# Mutating a minibinder against a YbeY-like endoribonuclease

The target is a YbeY-like endoribonuclease from Euthyneura.

Target sequence: MSVVIRNLQRTVTLNIKQLYQNTLLLKKLCGYEEFELGVILVRNNSIRKLNKIYRECDEVTDVLAFPYHEIKPNEHISYLHLKDEERMLGDIVLALPYIKAESQKHKEDLDSVLLTMIAHGLCHLIGFDHETKEQWEEMYKKELDILNKFNNTAGYKCSPLLSVGH

Starting binder: RYSVEELLEMLERRKDSPAFIFVLADFILDELNGVSDDDDDDDDDDEFENMSIEEAFEIVAEFIKENPEIANDMFEYEQ

Computed backbone of the complex, before any changes:
Amino acid sequence: MSVVIRNLQRTVTLNIKQLYQNTLLLKKLCGYEEFELGVILVRNNSIRKLNKIYRECDEVTDVLAFPYHEIKPNEHISYLHLKDEERMLGDIVLALPYIKAESQKHKEDLDSVLLTMIAHGLCHLIGFDHETKEQWEEMYKKELDILNKFNNTAGYKCSPLLSVGH
Amino acid sequence: RYSVEELLEMLERRKDSPAFIFVLADFILDELNGVSDDDDDDDDDDEFENMSIEEAFEIVAEFIKENPEIANDMFEYEQ
Repeated sequence: MSVVIRNLQRTVTLNIKQLYQNTLLLKKLCGYEEFELGVILVRNNSIRKLNKIYRECDEVTDVLAFPYHEIKPNEHISYLHLKDEERMLGDIVLALPYIKAESQKHKEDLDSVLLTMIAHGLCHLIGFDHETKEQWEEMYKKELDILNKFNNTAGYKCSPLLSVGH
Repeated sequence: RYSVEELLEMLERRKDSPAFIFVLADFILDELNGVSDDDDDDDDDDEFENMSIEEAFEIVAEFIKENPEIANDMFEYEQ
């Protein structure tokens, strides 16, 4: 299946074709090549509204993930018995203007930060979380595994969002 | 490019994805009202918080039927 990227903001210009190709690779490295993934690039206020509704936090954030399936960590669901509309991981929502401002503040490459956040979102979609220290460690290991393979294949230097000192 | 029927089918496949539906509806309403990132008004948040998924779906479906060219731009960021 594919990645569908929807650009619902006009402040930041991106190479959407490159983002699509890199996101396809990240999805494959997560082991879900046969599932569709939605990536939605939004304005800051749009993600703030989602964060308020679904997380009870009235603040802009960088990334939100909305899983379609309730997958447990380290579980793998097979697409073979799912209807076409159920072969969907969910949506990753990215506040692109916010992310660009934060990447400039920290002097980080925007493309690398976006790919790191997509990998983080994918980990959420496949059942990982970081509410406890044990969950954090398992999710960090998963993010690192995905990003190491991605960096070696695509030539990036992405670091896990859950880096040391979090 | 997608036909109106294809776009509506794509929307229908995602009707159980409320964040997807809600974000599309929010974007459409902002575009119709001329709102930009700089012009956001916090007073509208309660209306969006009380909007049902069915209401949001209707907003997106109506927009697709009436504005198929713009709707295609919203859906065509795949390869």

Every structure and binding outcome here comes from computation rather than experiment.

## Aspartate in place of Leu24, tryptophan in place of Asp40

The binder's Leu24, in helix 2, rests on target Leu8, while its loop residue Asp40 grazes target Asn45. Would this mutant hurt the predicted grip?

No, binding should hold steady, and the starting design remains the current lead. Asp24 forms a salt bridge with target Arg6 and Trp40 lies against Asn45, perhaps offsetting the lost hydrophobic contact.

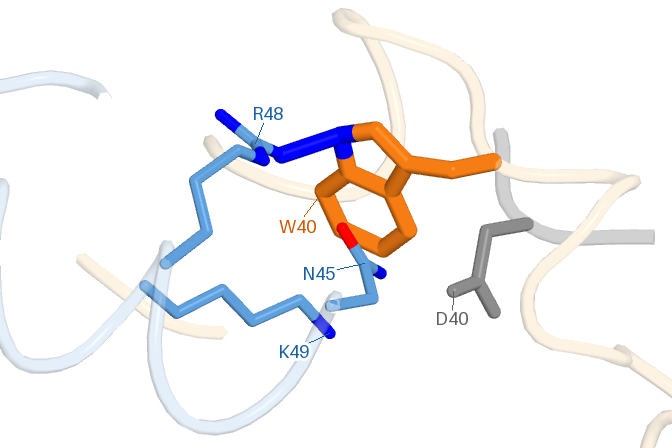
Tryptophan (orange) in place of Asp40 (gray), with target Asn45, Arg48 and Lys49 (blue). The close-ups each come from a single predicted structure, whose polar contacts are dashed; the discussion ignores those that don't recur across predictions.

## Tyrosine in place of Phe20, alanine in place of Phe48

Phe20 in helix 2 leans on target Arg6, and Phe48 in helix 3 on target Lys49. Is this mutant predicted to raise affinity, reduce it or be neutral?

Raise it, so it becomes the current lead. Tyr20 hydrogen-bonds to Arg6 and reaches target Ile40 and Asp91, while Ala48 lets go. The hydroxyl plausibly suits this charged patch, though neither mutation is isolated.

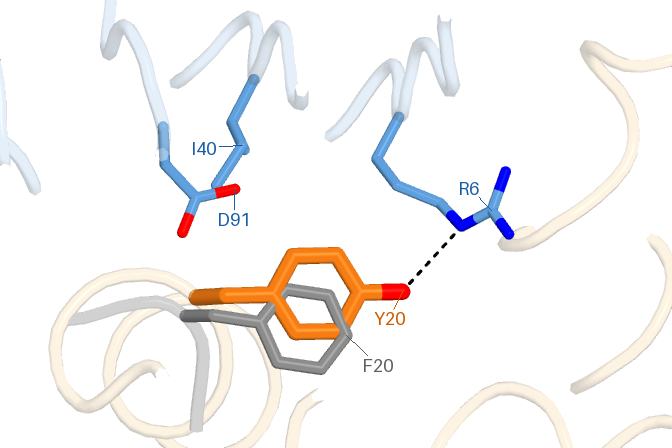
Tyrosine in place of Phe20, with target Arg6, Ile40 and Asp91.

## Proline in place of Arg13, glutamate in place of Asp26, phenylalanine in place of Asp39

Arg13 in helix 1 bonds to target Glu36 and the Asp84 backbone. Asp26 in helix 2 engages target Ser46 and Lys49, and loop residue Asp39 has no lasting partner. How is predicted binding affected?

Negatively, and the mutant is dropped. Pro13 loses both bonds and may distort its helix, Glu26 keeps only Lys49, and Phe39 finds nothing. The binder's Phe22 also loses its packing.

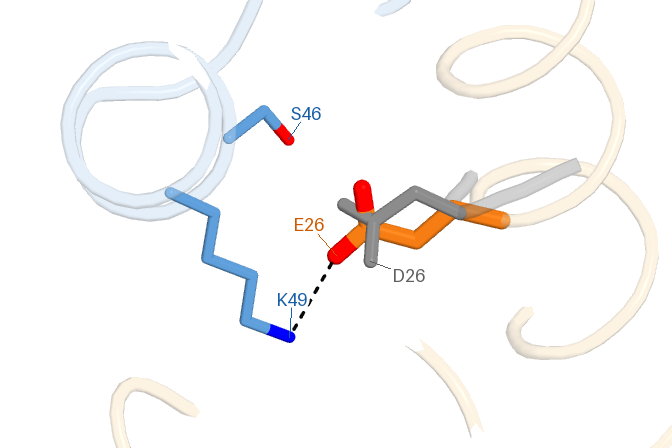
Glutamate in place of Asp26, with target Ser46 and Lys49.

## Isoleucine in place of Ala19, glutamate in place of Tyr20, leucine in place of Phe22

Along helix 2, Ala19 touches target Phe66, Tyr20 meets target Arg6, Ile40 and Asp91, and Phe22 covers target Lys49, Leu50 and Ile53. Would these mutations loosen the modelled hold?

No, they should improve it, and this becomes the current lead. The binder shifts: Ile19 adds target Leu50 and Tyr54, Glu20 pairs with Arg6 despite nearby Asp91, and Leu22 only brushes Tyr54. Charge pairing and hydrophobic packing may both contribute.

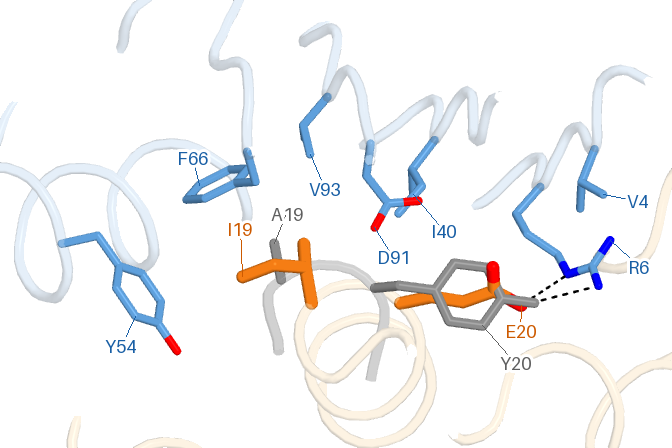
Glutamate in place of Tyr20 and isoleucine in place of Ala19, with target residues including Arg6, Tyr54 and Phe66.

## Glycine in place of Ser36, glutamate in place of Asp37, alanine in place of Glu49

Loop residues Ser36 and Asp37 lack stable contacts, and Glu49 in helix 3 sits against target Ile53. Is the expected effect on affinity enhancing, reducing or neutral?

Neutral, so the current lead stays. The loop positions remain free and Ala49 still meets Ile53, suggesting that a short side chain suffices.

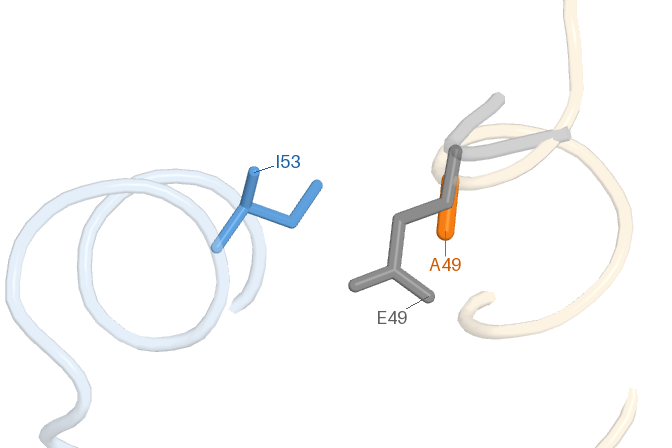
Alanine in place of Glu49, with target Ile53.

## Methionine in place of Phe27, valine in place of Glu31

In helix 2, Phe27 lies against target Leu8 and Arg43, and Glu31 pairs with target Arg10. What happens to predicted binding?

It falls sharply, and the mutant is discarded. Met27 keeps only Leu8, Val31 loses contact, and the binder moves. The flat ring, the acid or both probably anchor the helix beside these arginines.

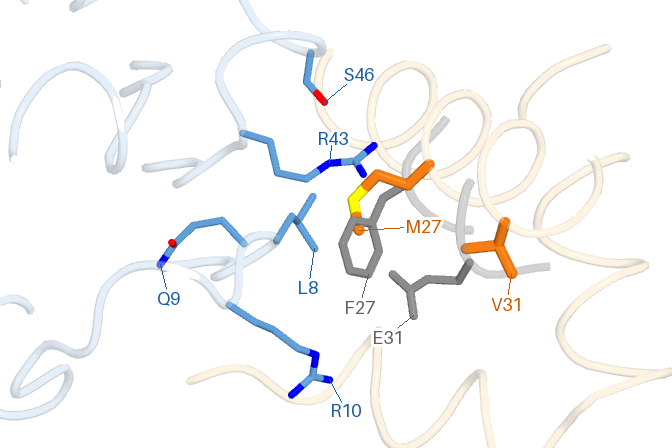
Methionine in place of Phe27 and valine in place of Glu31, with target residues including Leu8, Arg10 and Arg43.

## Serine in place of Asp73, tyrosine in place of Phe75, aspartate in place of Glu76

In helix 5, Asp73 skims target Asn7 and Phe75 rests on target Arg6. Glu76, in the tail, touches target Ile5 and Ile16 and bonds backbone to backbone with Ile5. Would this mutant hurt the predicted grip?

Yes, it should weaken binding, and it is set aside. Ser73 and Tyr75 behave like their predecessors, but Asp76 disengages and the binder's Met74 loses its backbone bond to Asn7. Pairing with the target's strand seems to suffer.

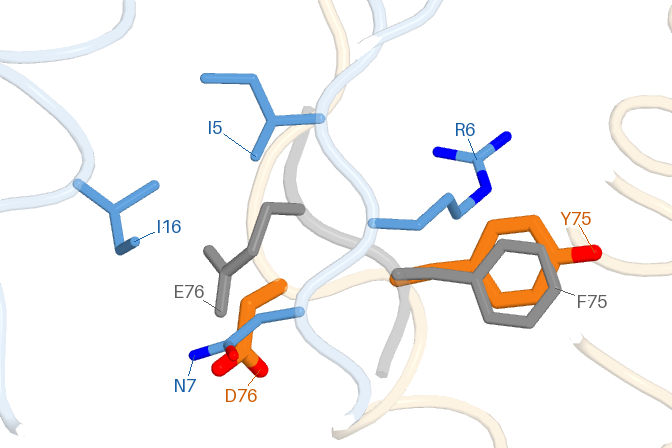
Aspartate in place of Glu76 and tyrosine in place of Phe75, with target Ile5, Arg6, Asn7 and Ile16.

## Lysine in place of Glu20, glutamate in place of Asp73, alanine in place of Glu76

Glu20 pairs with target Arg6, Asp73 grazes target Asn7, and Glu76 holds target Ile5 and Ile16. How would you classify the predicted change in affinity?

As a large reduction, leaving the current lead in place. Lys20 sets a positive charge beside Arg6, and repulsion is a likely contributor. Glu73 loses contact, Ala76 touches Ile5 and Arg6 without the backbone bond, and the binder's Arg14 releases target Asp91.

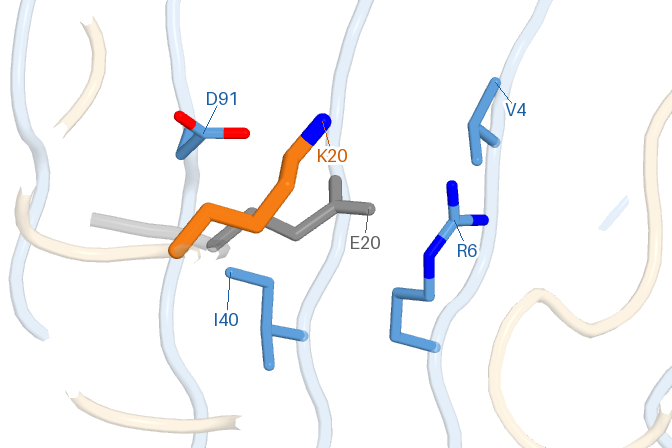
Lysine in place of Glu20, with target Val4, Arg6, Ile40 and Asp91.

## Tyrosine in place of Leu24, proline in place of Glu31, glutamine in place of Glu76

Leu24 touches target Leu8, Glu31 pairs with target Arg10, and Glu76 lies along target Ile5 and Ile16. How does modelled binding respond?

Very negatively, so nothing carries forward. Tyr24 keeps Leu8 and hydrogen-bonds to target Arg6, but Gln76 retains only glancing contacts. Pro31 gives up the salt bridge and may disrupt helix 2.

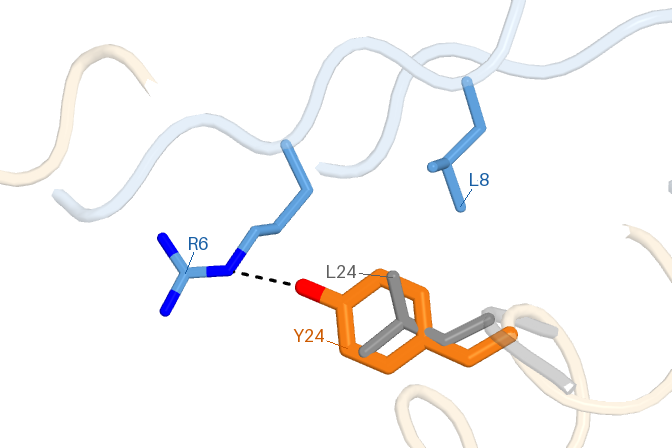
Tyrosine in place of Leu24, with target Arg6 and Leu8.

## Proline in place of Asp44, aspartate in place of Glu76, phenylalanine in place of Glu78

Asp44 in helix 3 brushes target Lys49. In the tail, Glu76 holds target Ile5 and Ile16, and Glu78 meets target Tyr20. Would these mutations cost predicted affinity?

Yes, a great deal, and they are dropped. Phe78 adds Ile16 and Pro44 skims target Lys52, but Asp76 and the binder's Met74 both lose their backbone bonds to the target. The extra packing apparently cannot compensate.

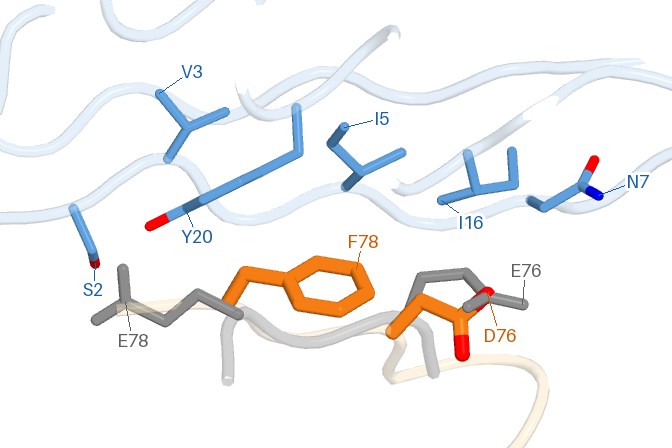
Phenylalanine in place of Glu78 and aspartate in place of Glu76, with target residues including Ile5, Ile16 and Tyr20.

## Arginine in place of Asp26, glutamate in place of Asp30, glutamate in place of Asp73

In helix 2, Asp26 pairs with target Lys49 and Asp30 with target Arg43, while Asp73 grazes target Asn7. Is this mutant expected to enhance affinity, reduce it or do neither?

Neither, so the current lead stands. Arg26 merely leans on Lys49, Glu30 keeps its partner, and Glu73 pairs with target Arg10. One salt bridge may be replacing another.

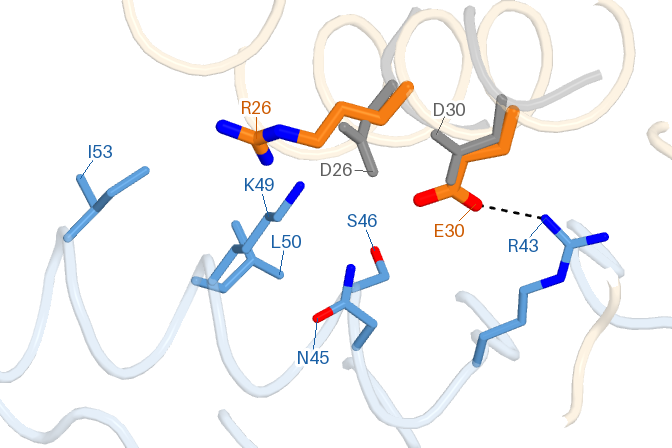
Arginine in place of Asp26 and glutamate in place of Asp30, with target residues including Arg43 and Lys49.

## Glutamine in place of Glu20, tyrosine in place of Ile70

Glu20 pairs with target Arg6 near Asp91, and Ile70 in helix 5 just reaches target Arg10. How is predicted binding affected?

Negatively, and the mutant is not kept. Gln20 hydrogen-bonds to Arg6 and Asp91, and Tyr70 to Arg10. These bonds may not repay the lost salt bridge, and the backbone link from the binder's Met74 to target Asn7 also disappears.

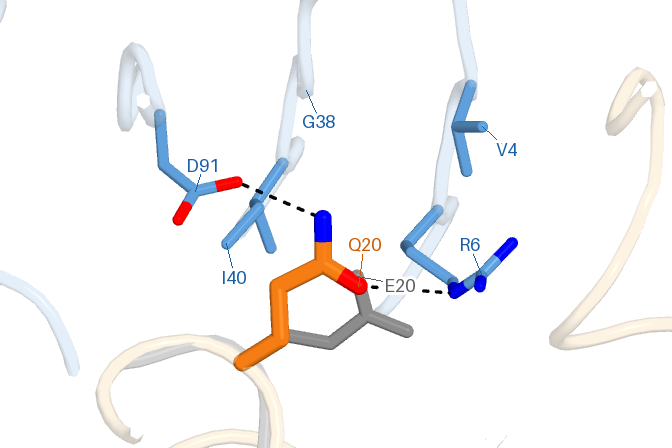
Glutamine in place of Glu20, with target residues including Arg6, Ile40 and Asp91.

## Lysine in place of Arg14, glutamate in place of Met74

Arg14 in helix 1 touches target Val4 and bridges target Glu36 and Asp91. Met74 in helix 5 covers target Leu8 and bonds to the Asn7 backbone. Would this mutant hurt the modelled grip?

Yes, severely, so it is discarded. The binder shifts, Lys14 finds no lasting partner, and Glu74 only skims Asn7. Lysine may not span two acids as arginine can, and glutamate is probably a poor neighbor for Leu8.

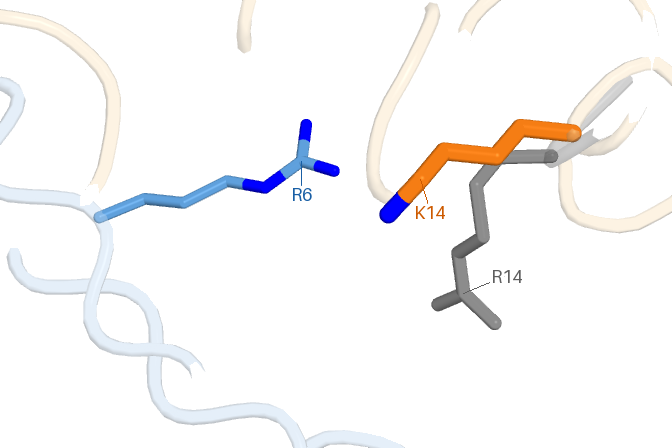
Lysine in place of Arg14, with target Arg6 and the old binder laid onto the new pose.

## Alanine in place of Val23, glutamate in place of Asp39, glutamate in place of Asp73

Val23 in helix 2 sits against target Leu8 and Leu50, Asp39 is unengaged, and Asp73 grazes target Asn7. How would you classify the predicted effect?

Affinity-enhancing, making this the current lead. Ala23 lightly touches target Leu8, Ile40 and Val42, Glu39 stays free, and Glu73 brushes Asn7 and target Arg10. These contacts hardly explain the gain, though a smaller residue might let the helix settle, since the binder's Leu22 now presses on target Tyr54.

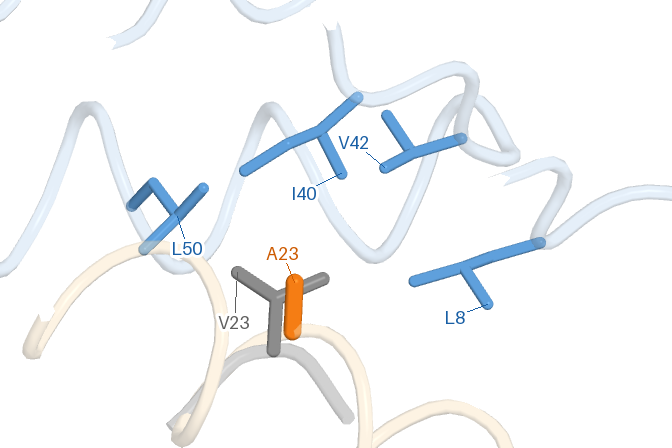
Alanine in place of Val23, with target Leu8, Ile40, Val42 and Leu50.

## Methionine in place of Leu22, glutamate in place of Asp37, aspartate in place of Glu78

Leu22 rests on target Tyr54, Asp37 is free, and Glu78 now touches target Val4 and pairs with target Arg6. How does predicted binding change?

It doesn't, really, and the current lead stays. Met22 eases off Tyr54, Glu37 skims target Asn44 and Pro97, and Asp78 preserves both contacts. Such conservative swaps probably disturb little.

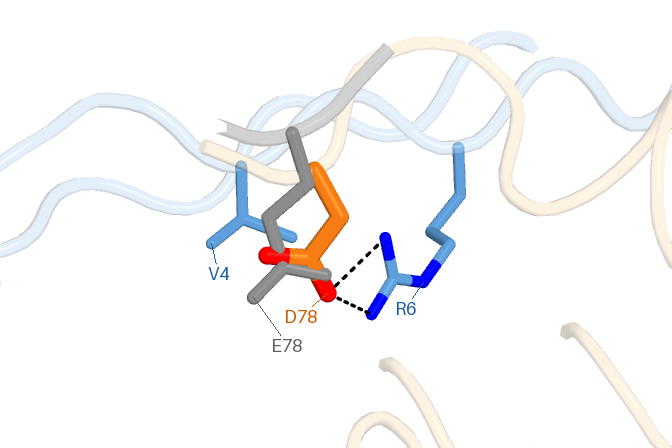
Aspartate in place of Glu78, with target Val4 and Arg6.

## Alanine in place of Ile19, methionine in place of Leu22, aspartate in place of Glu78

Ile19 touches target Tyr54, Phe66 and Asp91, Leu22 meets Tyr54, and Glu78 engages target Val4 and Arg6. Would these mutations weaken the modelled hold?

No, it should stay about level, and the current lead remains. Ala19 keeps only Phe66, Met22 makes light contacts, Asp78 disengages, and the binder's Met74 loses its backbone bond. The contacts do not explain this tolerance.

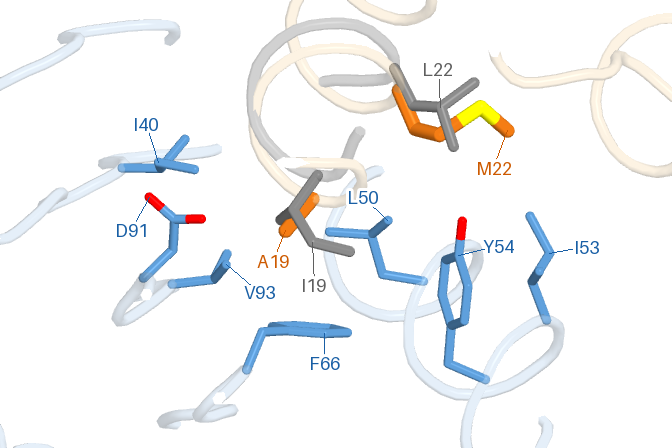
Alanine in place of Ile19 and methionine in place of Leu22, with target residues including Tyr54, Phe66 and Asp91.

## Serine in place of Asp26, glutamine in place of Glu76

Asp26 bonds to target Ser46 and Lys49, and Glu76 now touches only target Ile16. Is the expected effect on affinity enhancing, reducing or neutral?

Neutral, so the current lead is unchanged. Ser26 just brushes its former partners and Gln76 keeps Ile16, suggesting that neither charge is essential here.

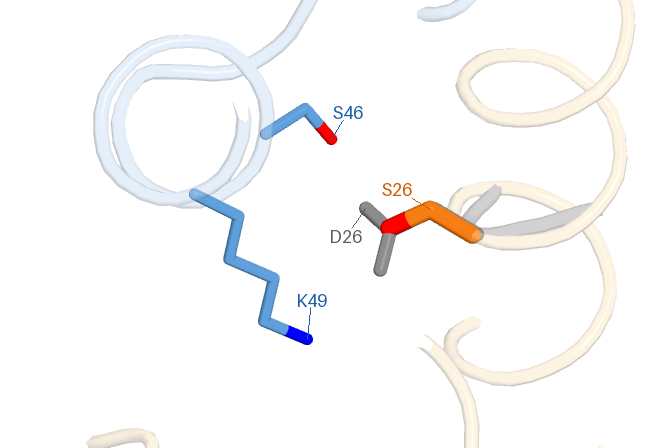
Serine in place of Asp26, with target Ser46 and Lys49.

## What the target wants

The best design is predicted to bind far better than the start. It carries Ile19, Glu20, Leu22, Ala23, Glu39, Ala48 and Glu73.

Final binder: RYSVEELLEMLERRKDSPIEILALADFILDELNGVSDDEDDDDDDDEAENMSIEEAFEIVAEFIKENPEIANEMFEYEQ

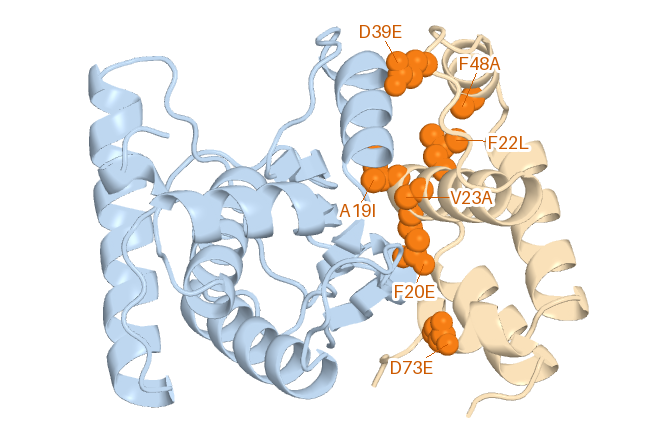
The final complex, with the target pale blue, the binder pale orange and side chains that differ from the start as orange spheres.

The predictions favor acids at binder positions 20, 30 and 31, facing target Arg6, Arg43 and Arg10, and arginine at 14 to span target Glu36 and Asp91. They favor hydrophobic Phe27 and Met74 against target Leu8, a small residue at 23, and a binder backbone that follows the target's strand near Asn7. Binder positions 19, 22, 26, 37 and 49 appear more forgiving.

Mutants predicted to bind worse include those with lysine at 14 or 20, glutamine at 20, proline at helical positions, aspartate at 76, or no acid at 31. Each of these mutations comes with others, so its individual cost remains an inference.